User: What surface does this nanobody cover on its target, a DUF771 domain-containing protein from Limosilactobacillus fermentum?

Target: MMNKHKKHGGNEVLIELSESDYRRIAAELQPYLGQQPGVGWLRLADARPGLFANKSPTWIRTFIFDEFPEINIESGSEEAWVMNAHGKGKATQVYVPRARKWLDDHFDEIDWDAKL

Starting nanobody: EVQLVESGGGLVQAGGSLRLSCAASGFTSDNPTYYWYRQAPGKEREWVAAIYRNGSEVYADSVKGRFTISRDNSKNTVYLQMNSLKPEDTAVYYCNVRERRPGQPLQSYWGQGTQVTVSS

Computed backbone of the complex, before any changes:
Amino acid sequence: MMNKHKKHGGNEVLIELSESDYRRIAAELQPYLGQQPGVGWLRLADARPGLFANKSPTWIRTFIFDEFPEINIESGSEEAWVMNAHGKGKATQVYVPRARKWLDDHFDEIDWDAKL
Amino acid sequence: EVQLVESGGGLVQAGGSLRLSCAASGFTSDNPTYYWYRQAPGKEREWVAAIYRNGSEVYADSVKGRFTISRDNSKNTVYLQMNSLKPEDTAVYYCNVRERRPGQPLQSYWGQGTQVTVSS
């Protein structure tokens, strides 16, 4: 896949990158590295329609992320599917295959009518 | 009125075992979800384990393989079997019970906690 300024994603062909450029590129790839290629983490904003019935990010954090600590990656649970649940300078992301299964299995345990 | 009473805490040597109980009463649901949390001095409360309505269990990585959550629905009681205890397991342990009925807000109830102290 060609970027608008590069021939291939991550290819070092004819353009010399500075160390700061390389670090920036690596940081942008970090959420996807170490995961199965082509199997997706989504940012929370992109996950809202398909997983969370378009609830606001604040709603999702309050009534899902805060209520089910086992889903956060830092818990160490194999059922975890949320990274950076509160953002705090890093993008909140969800691992879609696990999130979809978990949300289907626990639909009755979420108060979808809760109000902020 | 919903009430939760934890028991079974105490002082134990490293490598030992304890079994915590949380007796729940006053629920209208016959199949709630149970959680165990703990809080060490000067630290935030942290999740330890949960047992879902369908009976599946989930554990924090720090306790997986050493702790086992279980339930006895006839007694409305959840248990935490803690084996191979370490000094870092020292904390007040809290049970948390959640129930939801269709058309009503989710309810969440906490016990007062039971102290577990693991000496080295």

Expert: It covers an acidic patch of helices and loops, including target Glu67, Pro69, Glu70, Glu109 and Asp111. Numbering is sequential along each chain, not by an antibody scheme. The structures, and the binding outcomes drawn from their interfaces, are computed rather than measured.

User: The starting nanobody is the parent, our best design so far. Its CDR2 Tyr52 hydrogen-bonds to target Glu70 and rests against Glu70 and His106, while CDR3 Leu106 grazes target Glu67, Glu109 and Asp111. With Tyr52 to Val and Leu106 to Phe, is predicted binding stronger or weaker?

Expert: Much weaker, with no reliable pose. Valine cannot supply tyrosine's hydrogen bond, but either mutation could be responsible.

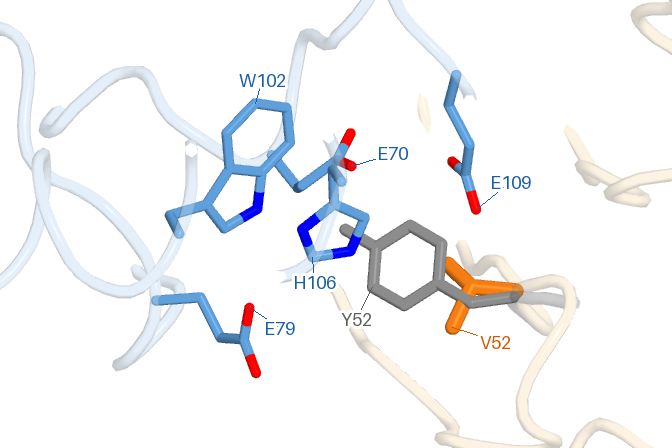
Tyr52 to Val on the parent's pose near target Glu70 and His106, with the old side chain gray, the new orange and target residues blue. In every panel, a dashed line is a polar contact in that particular model; some don't hold up in repeat predictions, and the text doesn't count them.

User: Is Tyr52 to Phe, alone, a predicted upgrade?

Expert: No, a large downgrade, and the placement is uncertain. Only the hydroxyl is removed, so its bond to target Glu70 probably matters.

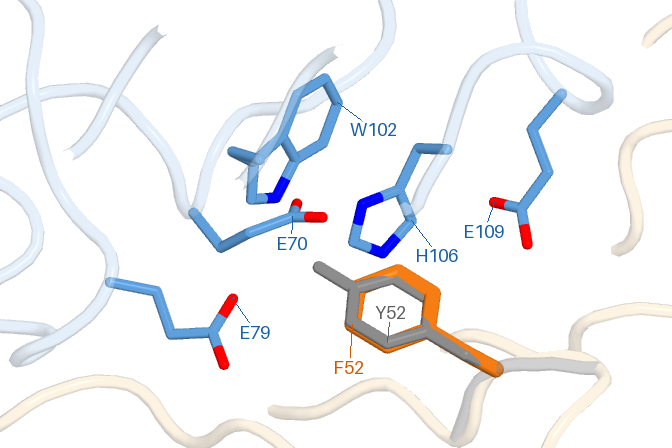
Tyr52 to Phe on the parent's pose, near target Glu70 and His106.

User: CDR1 Tyr35 lies against target Pro69 and Glu70, also hydrogen-bonding to Glu70. Characterise the predicted effect of Tyr35 to His.

Expert: Very unfavourable, leaving no trustworthy pose. The shorter histidine may fail to reach Glu70 while covering Pro69.

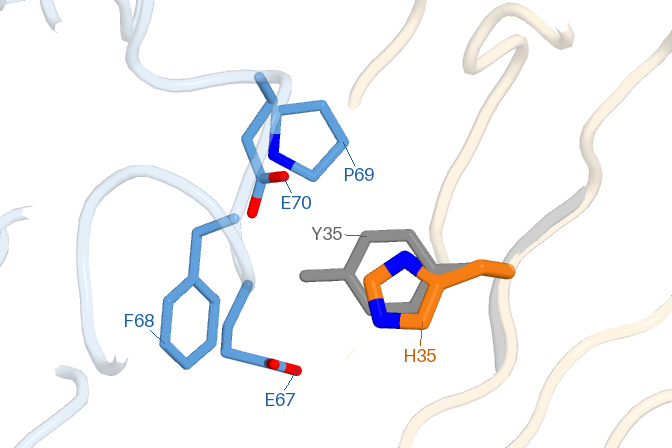
Tyr35 to His on the parent's pose, near target Pro69 and Glu70.

User: Back at the tyrosine beside target Glu70 and His106, is Tyr52 to Thr predicted to strengthen or weaken binding?

Expert: To weaken it greatly, with no clear docking. Threonine has a hydroxyl, but probably too near the backbone to substitute.

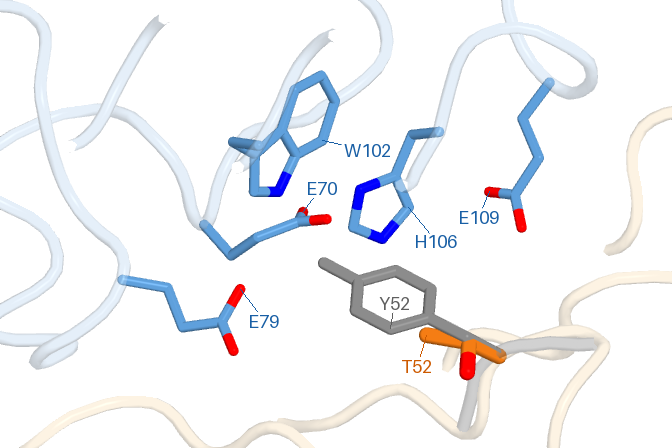
Tyr52 to Thr on the parent's pose, near target Glu70 and His106.

User: CDR2 Val58 nestles against target Glu70 and Glu79, and CDR3 Pro105 brushes target Asp111. Would Val58 to Lys with Pro105 to Tyr be a step backward?

Expert: Yes, predicted binding worsens sharply and the pose is unreliable. Lysine could be too long, or losing proline could loosen the loop; this round cannot separate them.

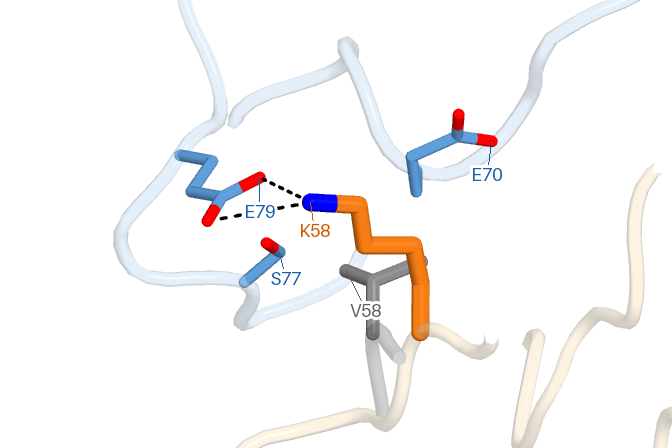
Val58 to Lys, near target Glu70, Ser77 and Glu79.

User: Tyr35 and Val58 both touch target Glu70. With Tyr35 to Met and Val58 to Leu, is predicted binding stronger or weaker?

Expert: Far weaker, without a credible pose. Methionine gives up the hydroxyl and leucine adds bulk, and either might explain it.

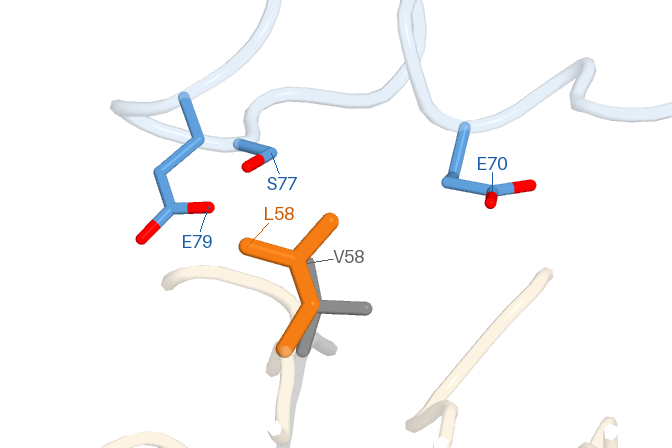
Val58 to Leu, near target Glu70, Ser77 and Glu79.

User: CDR3 Arg98 hydrogen-bonds to the backbone of target Glu67. Is Arg98 to Lys a predicted upgrade?

Expert: Yes, a large one, and it becomes the parent. Lysine keeps that bond, packs against Glu67 and adds a salt bridge to it. Its smaller charged tip may fit where it can engage both backbone and carboxylate.

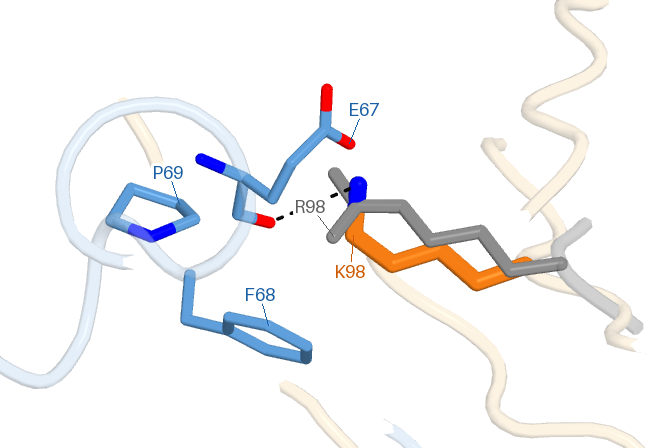
Arg98 to Lys, near target Glu67, Phe68 and Pro69.

User: Characterise the predicted effect of Val58 to Arg, alone, beside target Glu70 and Glu79.

Expert: Strongly unfavourable, with no dependable pose despite the complementary charge. Every replacement tried here is larger than valine, which suggests limited room, though only arginine is tested alone.

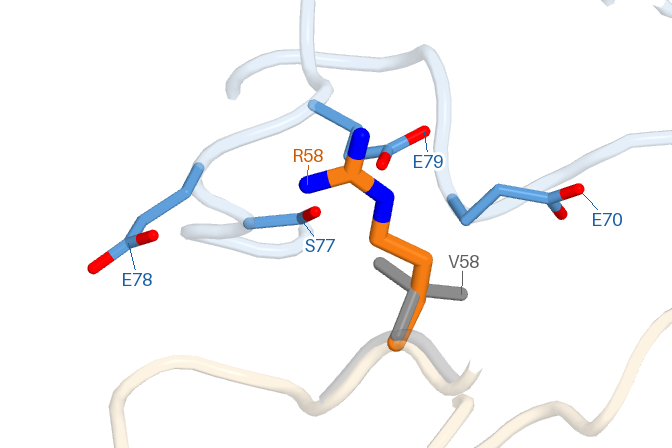
Val58 to Arg on the parent's pose, near target Glu70 and Glu79.

User: In this parent, Tyr52 hydrogen-bonds to target Trp102 as well as Glu70. Is Tyr52 to Pro predicted to strengthen or weaken binding?

Expert: To weaken it greatly. The nanobody docks differently, with Pro52 against target Thr62 and Phe63. Proline can make neither hydrogen bond and may distort CDR2.

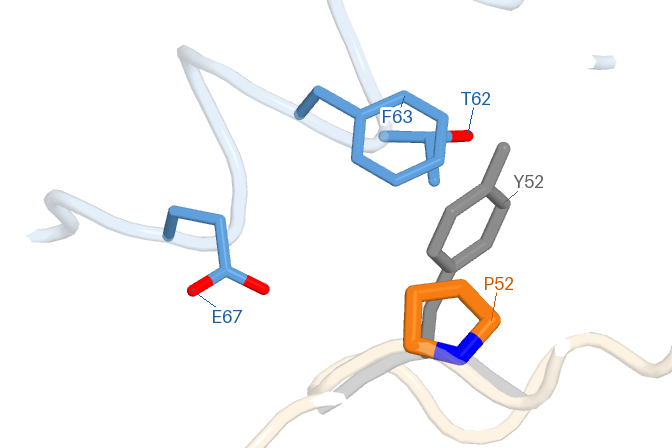
Tyr52 to Pro near target Thr62 and Phe63, with the parent laid onto the new pose.

User: In CDR1, Pro32 has no steady target contact and Thr33 only skims target Glu109. Would Pro32 to Ser with Thr33 to Ser be a step backward?

Expert: No, a predicted step forward, and both are carried on. Neither serine holds a steady contact, but binder Arg53 gains a salt bridge to target Glu109, and binder Arg100 a hydrogen bond to the target's Ile110 backbone. Binder Asp61 shifts its backbone bond from target Gly76 to Ser75. A more pliable CDR1 may let its neighbours settle, though neither mutation can be credited alone.

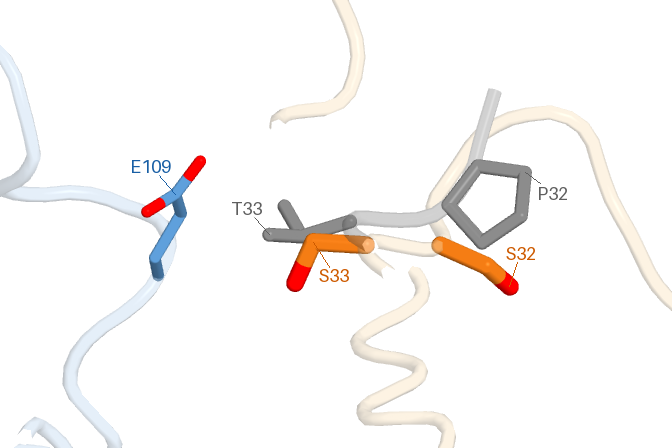
Pro32 to Ser and Thr33 to Ser, with target Glu109.

User: CDR2 Tyr59 lightly touches target Ser77, and Leu106 now leans on target Glu67. With Tyr59 to Pro and Leu106 to Ala, is predicted binding stronger or weaker?

Expert: Weaker. Pro59 still grazes Ser77, but Ala106 sits against target Glu109 instead, and binder Arg100 loses its bond to target Ile110 and its packing on Ile110 and Asp111. Leucine may brace CDR3, though the proline could also be responsible.

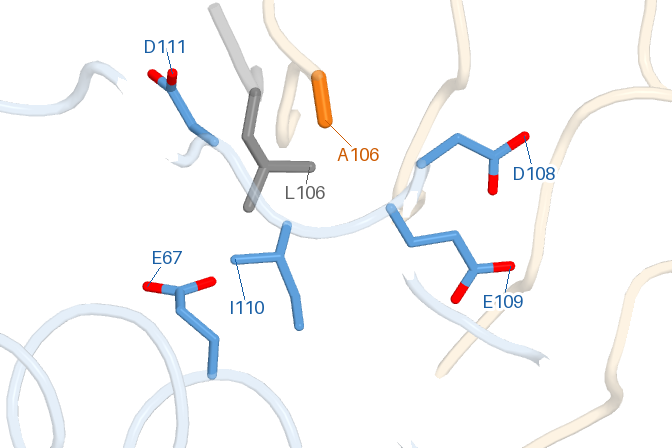
Leu106 to Ala, near target Glu67, Glu109 and Asp111.

User: CDR2 Arg53 forms salt bridges with target Asp108 and Glu109 and lies along Glu109. Is Arg53 to Lys a predicted upgrade?

Expert: No, more of a sidegrade, so arginine stays. Lysine keeps only the Asp108 bridge, suggesting that positive charge matters more than the exact pairing.

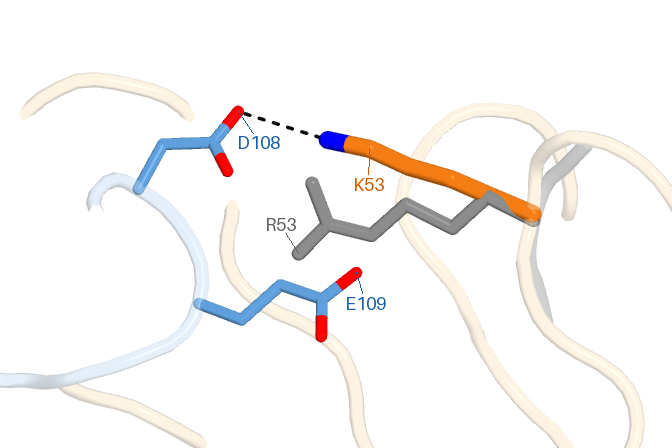
Arg53 to Lys, near target Asp108 and Glu109.

User: Characterise the predicted effect of Arg53 to Ser, facing the same two acids.

Expert: Unfavourable: modelled binding suffers. Serine hardly reaches target Glu109, both bridges go, and binder Arg100 slips off target Ile110. A short, neutral side chain apparently offers these acids too little.

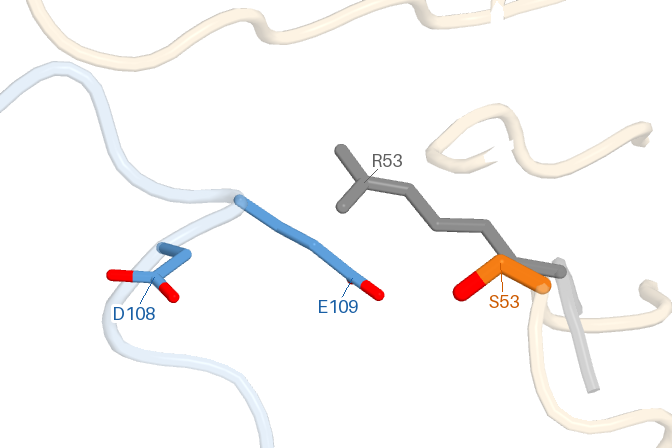
Arg53 to Ser, near target Asp108 and Glu109.

User: CDR3 Ser108 just brushes target Glu67. Is Ser108 to Asn predicted to strengthen or weaken binding?

Expert: To strengthen it, making this the new parent. Asparagine hydrogen-bonds to Glu67, probably because its amide reaches farther than serine's hydroxyl.

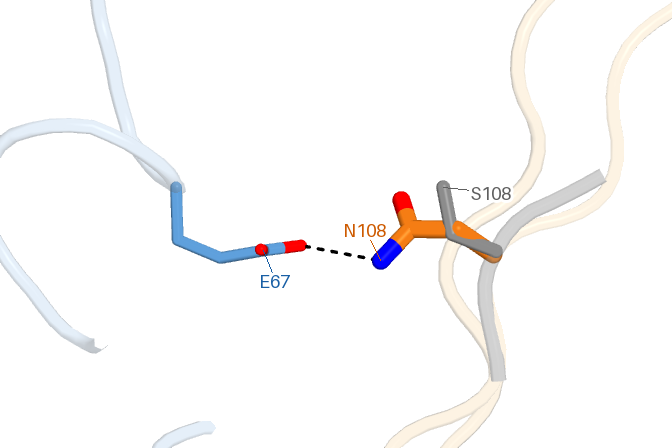
Ser108 to Asn, beside target Glu67.

User: Tyr52 still bonds to target Glu70 and Trp102. Would Tyr52 to Thr be a step backward in this parent?

Expert: Yes, predicted binding worsens, though by less than in the starting design. The pose changes, putting Thr52 against target Asp66 and Glu67. Threonine again seems too short to hold the original arrangement.

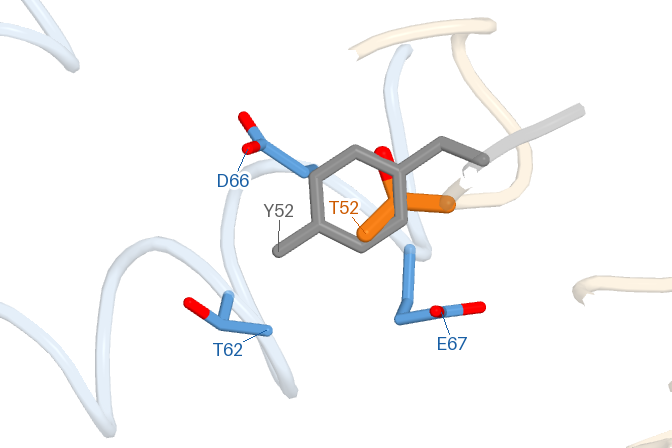
Tyr52 to Thr near target Asp66 and Glu67, with the parent laid onto the new pose.

User: With Tyr52 to Gly at that same site, is predicted binding stronger or weaker?

Expert: Much weaker, and no pose is convincing. Glycine removes both ring and hydroxyl, presumably leaving a gap beside target Glu70 and His106.

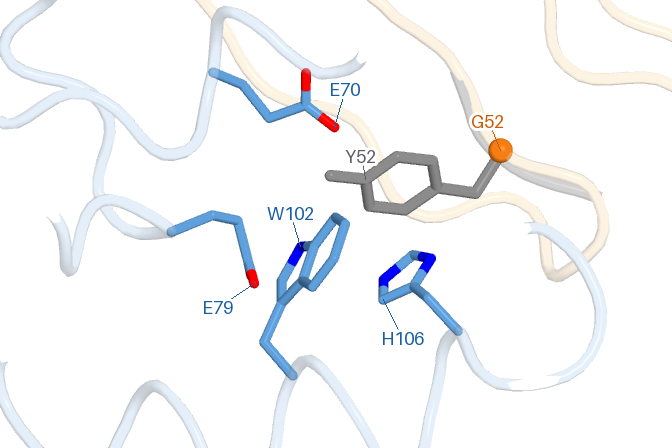
Tyr52 to Gly on the parent's pose, near target Glu70, Trp102 and His106.

User: Arg53 now packs against target Glu109 and forms a salt bridge with it. Is Arg53 to Glu a predicted upgrade?

Expert: No, a large downgrade. Glu53 puts negative charge next to Glu109, and repulsion is the likely cause. Binder Arg100 also loses its Ile110 bond and its packing on target Ile110 and Asp111, gaining contact with target Asp108.

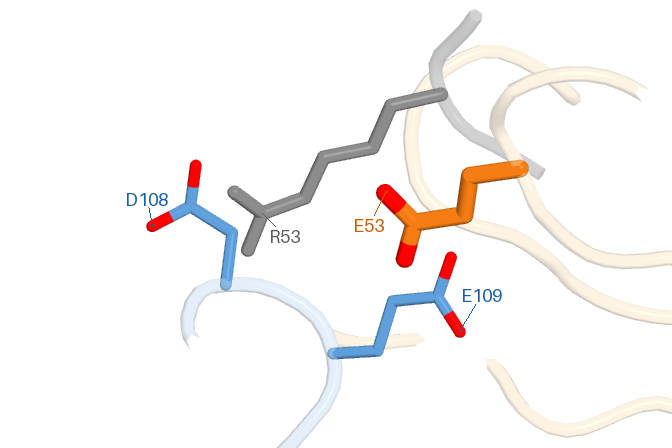
Arg53 to Glu, near target Asp108 and Glu109.

User: Which design is best overall?

Expert: The one carrying Pro32 to Ser, Thr33 to Ser, Arg98 to Lys and Ser108 to Asn. It is predicted to bind far better than the start, with a confidently modelled interface.

Final nanobody: EVQLVESGGGLVQAGGSLRLSCAASGFTSDNSSYYWYRQAPGKEREWVAAIYRNGSEVYADSVKGRFTISRDNSKNTVYLQMNSLKPEDTAVYYCNVKERRPGQPLQNYWGQGTQVTVSS

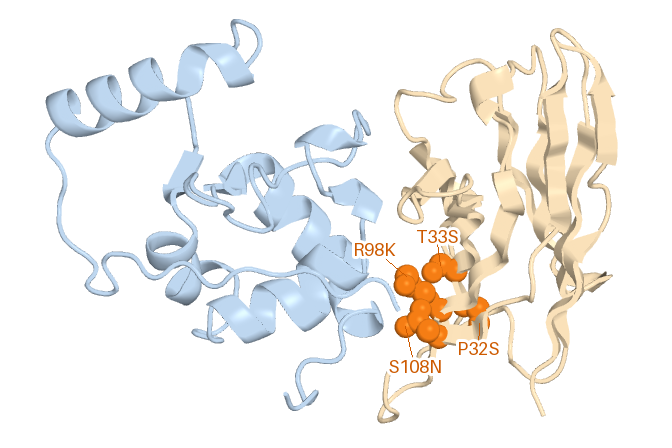
The final complex, target pale blue and binder pale orange, with side chains that differ from the start as orange spheres.

User: What does this target want from a binder?

Expert: The predictions favour tyrosines at binder positions 35 and 52, both hydrogen-bonding to target Glu70, with compact Val58 alongside. Framework Tyr37 and Trp47 cover target Pro69, though neither is varied.

Around that core, they favour positive charges and hydrogen-bond donors of suitable reach: Lys98 and Asn108 for target Glu67, and arginine or lysine at 53 for target Asp108 and Glu109. Binder Arg100, also unvaried, bridges to target Asp111, and serines at 32 and 33 seem to help indirectly as a pair.

They argue against replacing Tyr35 or Tyr52, even with another aromatic, against a long side chain at 58, and against a short neutral or, especially, an acidic residue at 53.